# Designing a minibinder for a DnaA helix-turn-helix protein

The binder covered a mostly helical surface of the DnaA helix-turn-helix protein from Nitrosomonadaceae, where aromatic side chains lay among acidic and basic ones, with a few loop residues alongside. All structures and binding changes described here were computational predictions, not experimental observations.

Target sequence: MKFSSPERALGWAYETTSRPIVKISSVNDMREGNRAGGAGGNGELTAHDRHAQAALILSLCERVLPALHMAYVRIQFGREASGFDLLASHLAANFGTGLHSRRSIEKIIRAYCGEKIGLREIRKSMSCGMLKAVSYRNQAYDALDVIHAQAMDRLRMEMESRDLLPDSVAGQTG

Starting minibinder, 70 residues: QYYYNFGLFIEAQGLIKRFRIAAKKKGLDRDAIEEFLERVDEEIEKSGRPLSEEVLDELAAKLKEWLASN

Each variant was built on the current lead, the best design up to that point, and compared with it.

## The first helix and a neighboring charge pair

Variant 1 combined I10L and G14A in the binder's first helix, and predicted affinity increased greatly. Like the isoleucine, L10 lay against target F77, but it exchanged target E7 for Q76. A14 rested on E7, which the glycine had only grazed. Alanine adds a methyl group and favors a helix, so it may have helped both fit and folding. However, the binder shifted and other contacts changed, and neither change could be credited alone. Both were carried forward.

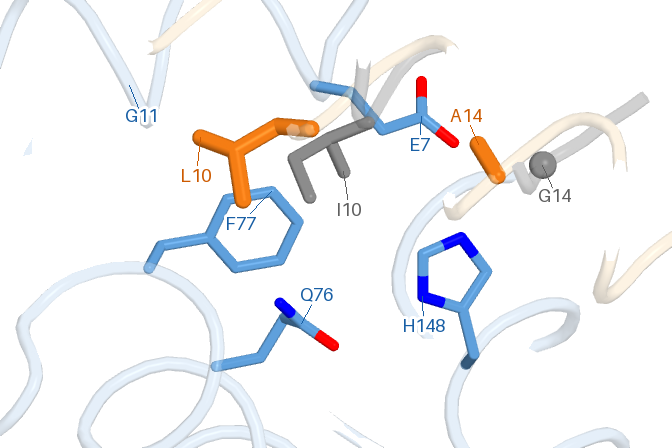
I10L and G14A beside target E7, Q76 and F77, with old side chains in gray, new ones in orange and target residues in blue. The close-ups each come from a single predicted structure, whose polar contacts are dashed; a bond that most other predictions lack is treated as absent in the text.

Variant 2, E38R in the second helix, was computed to be highly unfavorable. Binder E38 had formed a salt bridge with target R137, and with arginine there the binder could not be placed reliably. Repulsion between the positive charges was the likely cause.

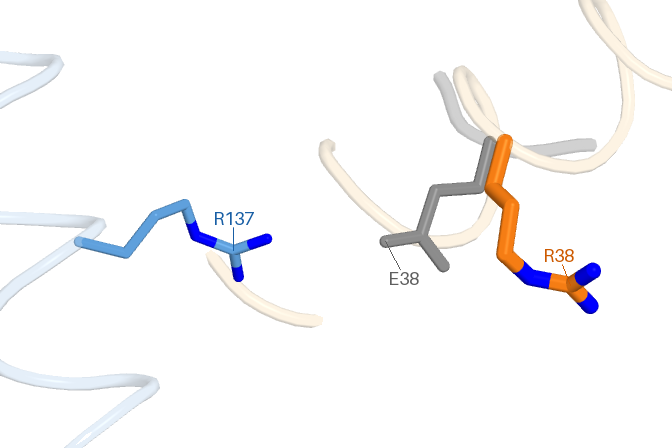
E38R beside target R137.

In variant 3, Q13R in the first helix was predicted to diminish binding sharply. Binder Q13 had only brushed target Y112, C113 and G114, yet its replacement left the binding mode uncertain. Arginine may have been too large for the space, but such faint contacts did not explain the loss.

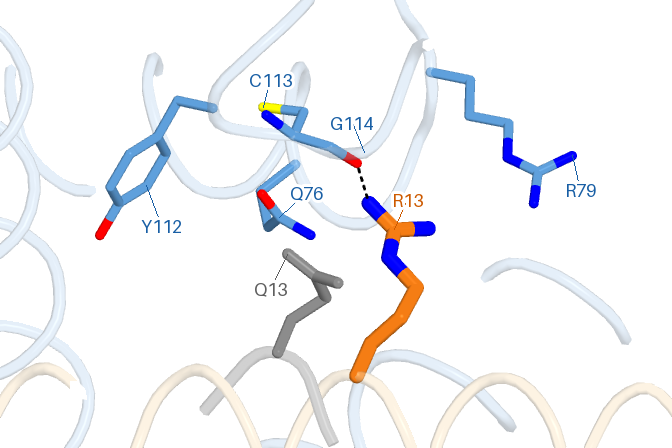
Q13R near target R79, Y112, C113 and G114.

Variant 4 carried K17H, and predicted binding was much reduced. In the first helix, binder K17 had hydrogen-bonded to target Y72 and Q76 while lying against Y112 and H148. Histidine retained only the H148 contact, and binder R18 and R20 lost their salt bridges to target E7 and D145. The rigid ring probably could not present a hydrogen-bonding group in the required place.

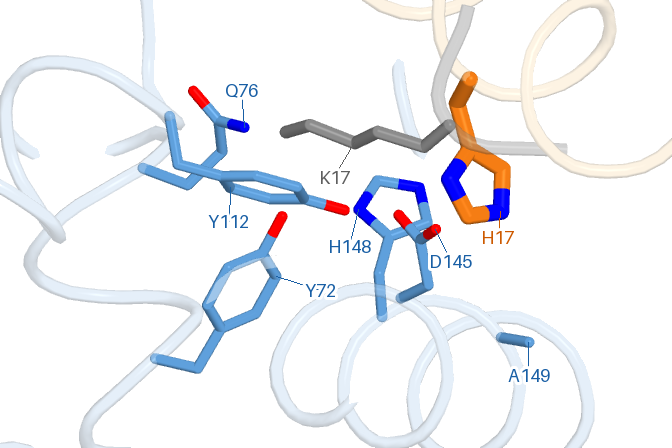
K17H among target Y72, Q76, Y112 and H148.

Variant 5 paired E11D with K17N and was predicted to boost binding strongly. Binder D11 preserved the glutamate's salt bridge to target R8. N17 gave up target Y72 and Y112 but kept the H148 contact and, unlike histidine, the hydrogen bond to Q76. As the binder shifted, its F9 met target R79, and its R20 traded the D145 salt bridge for a hydrogen bond to the backbone of target Y112. The shorter polar side chains may together have allowed a better seating. This became the current lead.

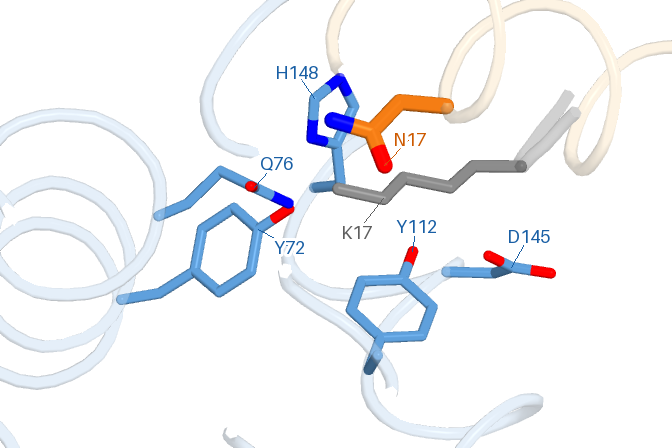
K17N among target Y72, Q76, Y112 and H148.

## Aromatic and arginine contacts around target R79 and Y141

With E34W in variant 6, predicted affinity decreased steeply. In the second helix, binder E34 had lain against target R137 and Y141. Tryptophan kept both and added a hydrogen bond to target N138, but the binder moved. Its F9 left target R79, L10 left target G11, and R20 lost the bond to Y112. The bulky ring seemed to gain local contact at the expense of the first helix.

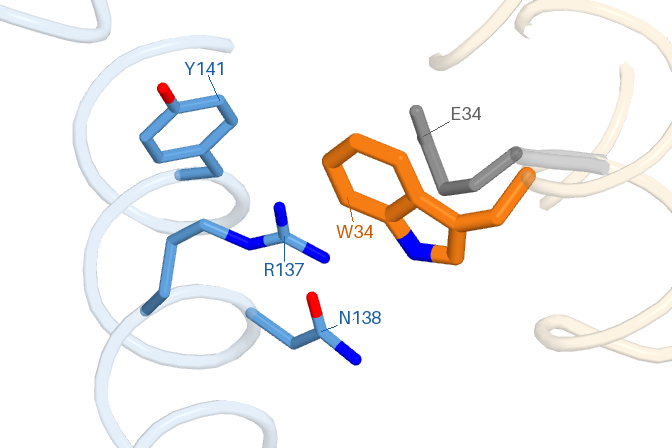
E34W beside target R137, N138 and Y141, with the old binder superimposed on the new pose.

Variant 7 introduced F6M and F9I early in the first helix, a pair computed to be very unfavorable. Both binder phenylalanines had touched target R79, and F9 also reached G114. No dependable arrangement emerged for the variant. Aromatic rings can stack against arginine in a way that methionine and isoleucine cannot, although the separate effects were unresolved here.

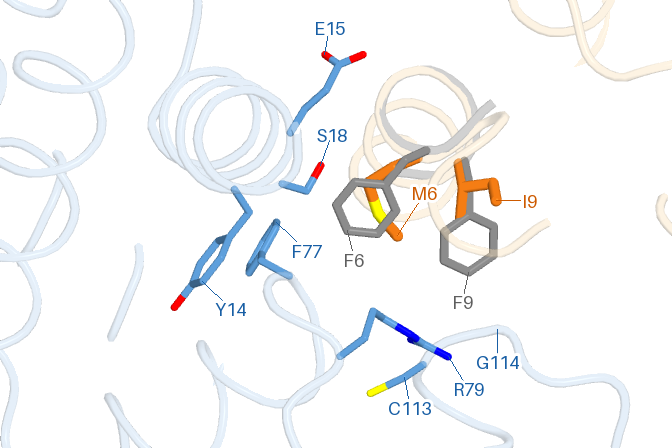
F6M and F9I overlaid on the earlier pose, near target F77, R79 and G114.

F6I and R20L, in variant 8, greatly reduced predicted binding. The binder's position became uncertain, so no new contacts could be assigned. Besides removing the ring next to target R79, the changes removed binder R20, which had lain along target Y112 and Y141. A leucine side chain cannot donate a hydrogen bond to the Y112 backbone, which may have contributed.

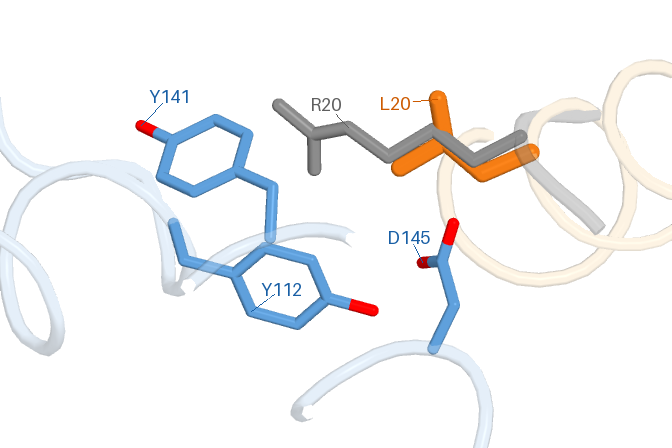
R20L overlaid on the earlier pose, near target Y112, Y141 and D145.

Variant 9 carried F6N alone, and predicted binding was essentially unchanged. Binder N6 scarcely reached target R79, where the phenylalanine had rested. That ring contact therefore appeared dispensable, at least when a small polar residue took its place. The current lead kept F6.

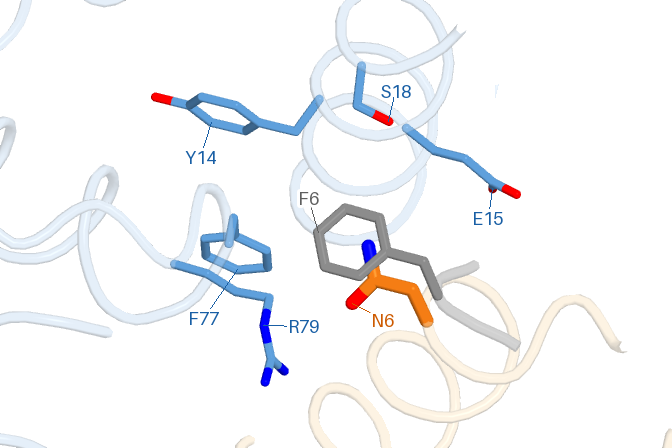
F6N near target E15, F77 and R79.

## Contacts with the target's acidic residues

In variant 10, R18Y and R30I were predicted to diminish binding severely. Binder R18, in the first helix, had paired with target E7, while R30, in the second, bridged to target D142 and D145 and touched N138 and Y141. The variant had no reliable bound structure. Losing those salt bridges probably outweighed any relief of repulsion between R18 and nearby target R156.

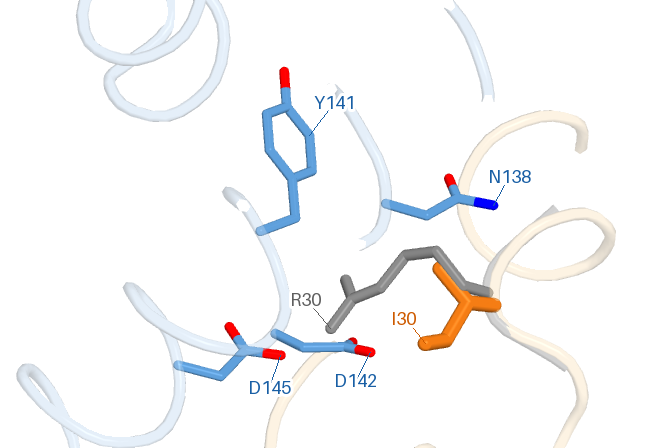
R30I overlaid on the earlier pose, near target N138, Y141, D142 and D145.

Variant 11 combined F6L with K24Q, and predicted affinity decreased greatly. Binder L6 touched target E15 instead of R79, and binder F9 also lost R79. Farther along the first helix, Q24 lay against target D145, whereas K24 had formed a salt bridge with D142. A neutral amide was plausibly a poorer partner for this acidic patch, but its effect was not isolated.

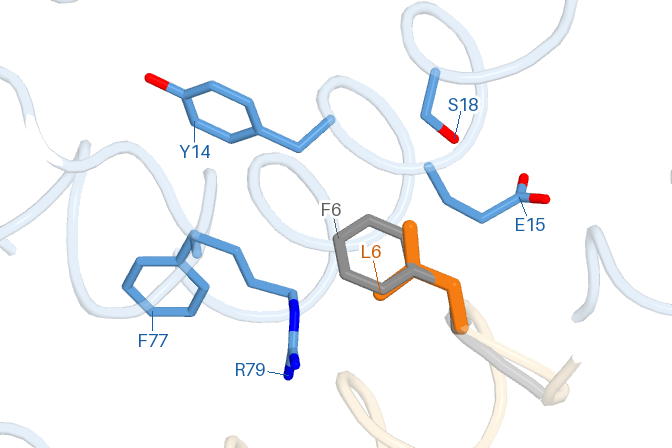
F6L near target E15, F77 and R79.

The F9L and R30L changes of variant 12 were computed to be strongly unfavorable. Binder F9 had covered target R79 and G114, and R30 had complemented target D142 and D145. Neither leucine could be located with confidence. As in variant 10, a hydrocarbon replaced a positive charge facing acidic residues, which suggested a role for R30, although both variants included another change.

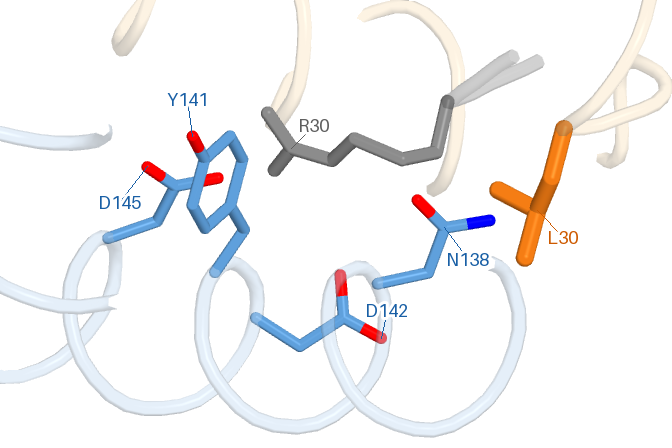
R30L near target N138, Y141, D142 and D145.

Variant 13, A14T in the first helix, improved predicted binding. Binder T14 rested on target E7 just as alanine had, and binder N17 gained a hydrogen bond to target H148. The somewhat larger side chain may have adjusted how the helix sat, though its own contacts did not explain the gain. T14 was carried into the current lead.

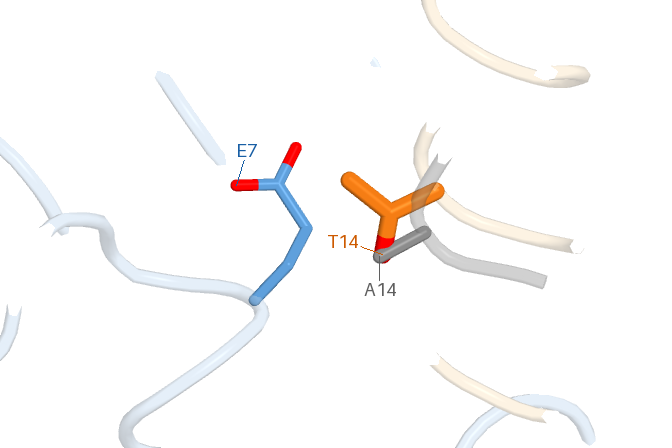
A14T beside target E7.

## The target's loops and adjoining tyrosines

Variant 14 joined F9E to E34P, and predicted binding was reduced by a wide margin. Binder F9 had rested on target G114, whereas E9 found no lasting partner. P34 only skimmed target R137 and N138, in place of the glutamate's contacts with R137 and Y141. The binder shifted, and although its K24 gained a salt bridge to target D145, its R20 lost the Y112 backbone bond. Proline may have distorted the second helix, and the missing ring may also have mattered.

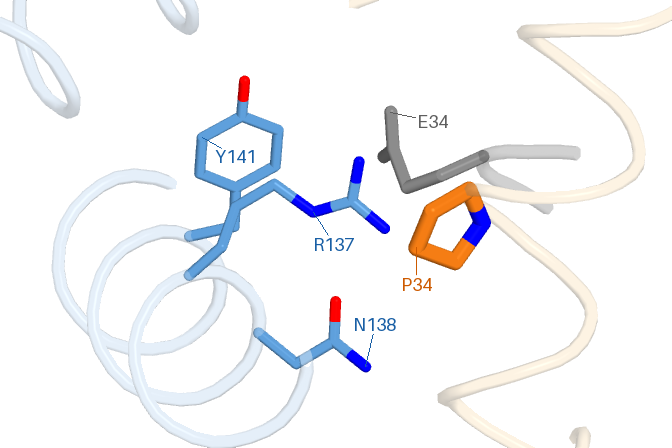
E34P near target R137, N138 and Y141.

For N17T with R20M, variant 15, predicted affinity decreased sharply. These first-helix residues had hydrogen-bonded to target H148 and the Y112 backbone, respectively, and without them the complex was poorly defined. Threonine has less reach than asparagine, and methionine lacks arginine's hydrogen-bond donors, so either change could have weakened the fit.

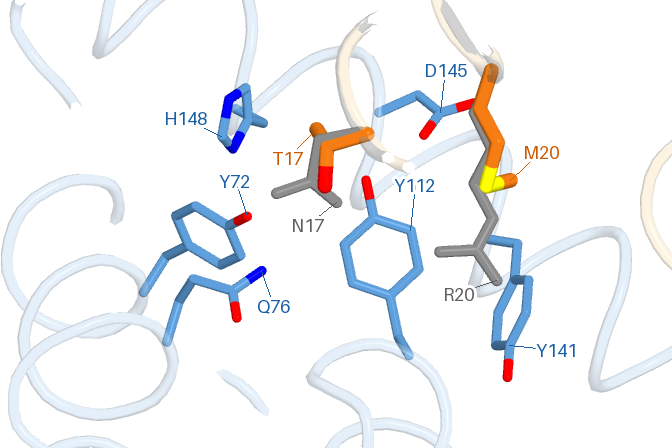
N17T and R20M overlaid on the earlier pose, near target Q76, Y112, Y141 and H148.

Variant 16, F6W with R20M, was computed to be highly unfavorable. A larger ring replaced the one next to target R79, and methionine replaced the arginine along target Y112 and Y141. No trustworthy placement resulted. Every variant lacking binder R20 had fared badly, consistent with a need for its hydrogen bond, but R20 was never changed alone.

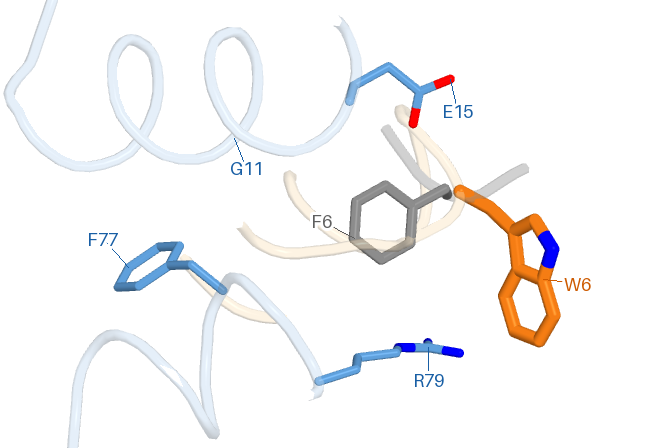
F6W overlaid on the earlier pose, near target E15, F77 and R79.

In variant 17, F6M by itself was predicted to diminish binding greatly. Binder M6 lost target R79 and made no persistent contact. Farther away, binder L10 left target F77, and binder N17 and R20 lost their hydrogen bonds to target H148 and Y112. Because asparagine had been tolerated in the preceding lead, loss of the ring was not a sufficient explanation. Methionine may have unsettled the helix's seating, for reasons the contacts did not reveal.

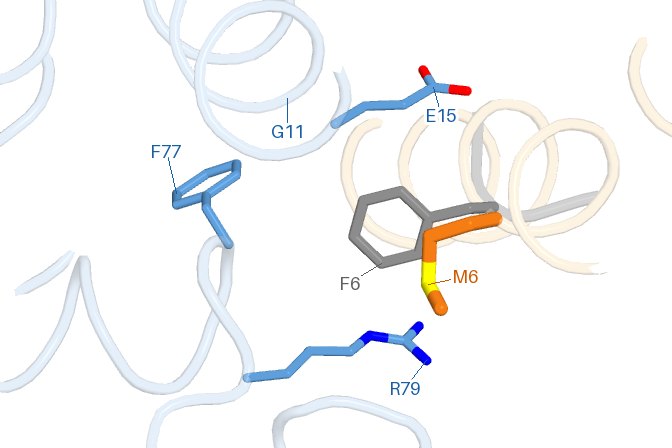
F6M near target E15, F77 and R79.

## The whole interface

The best design was variant 13, which carried I10L, E11D, G14T (by way of alanine) and K17N. Its predicted binding was far better than that of the starting design, and its interface was modelled with confidence.

Final sequence: QYYYNFGLFLDAQTLINRFRIAAKKKGLDRDAIEEFLERVDEEIEKSGRPLSEEVLDELAAKLKEWLASN

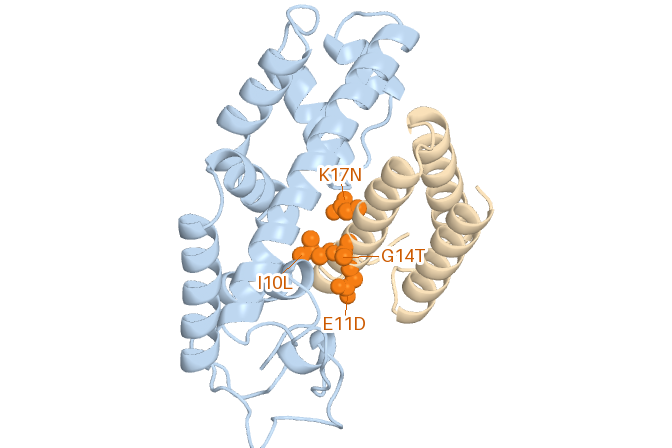
The final complex, with the target in pale blue, the binder in pale orange and side chains that differ from the start as orange spheres.

The predictions favored a first helix with modestly sized side chains at its center: leucine at binder position 10 against target F77, aspartate at 11 paired with R8, threonine at 14 against E7, and asparagine at 17 hydrogen-bonded to H148. Of these, only the step from alanine to threonine was tested alone.

Around that center, they favored complementary charges. Binder R18 faced target E7, binder K24 and R30 faced the target's D142 and D145 patch, and binder D31, E34 and D41 faced target R137 or K116. They also favored keeping binder R20 bonded to the target Y112 backbone and binder F9 against target G114, though that evidence came from paired changes. Position 6 accepted phenylalanine or asparagine.

The single changes to avoid, according to the predictions, were methionine at binder position 6, arginine at 13 or 38, histidine at 17 and tryptophan at 34. Combinations that removed the interface's positive charges or put proline in the second helix were also disfavored. Preserving the seating of the whole binder appeared to matter more than adding contact at any one position.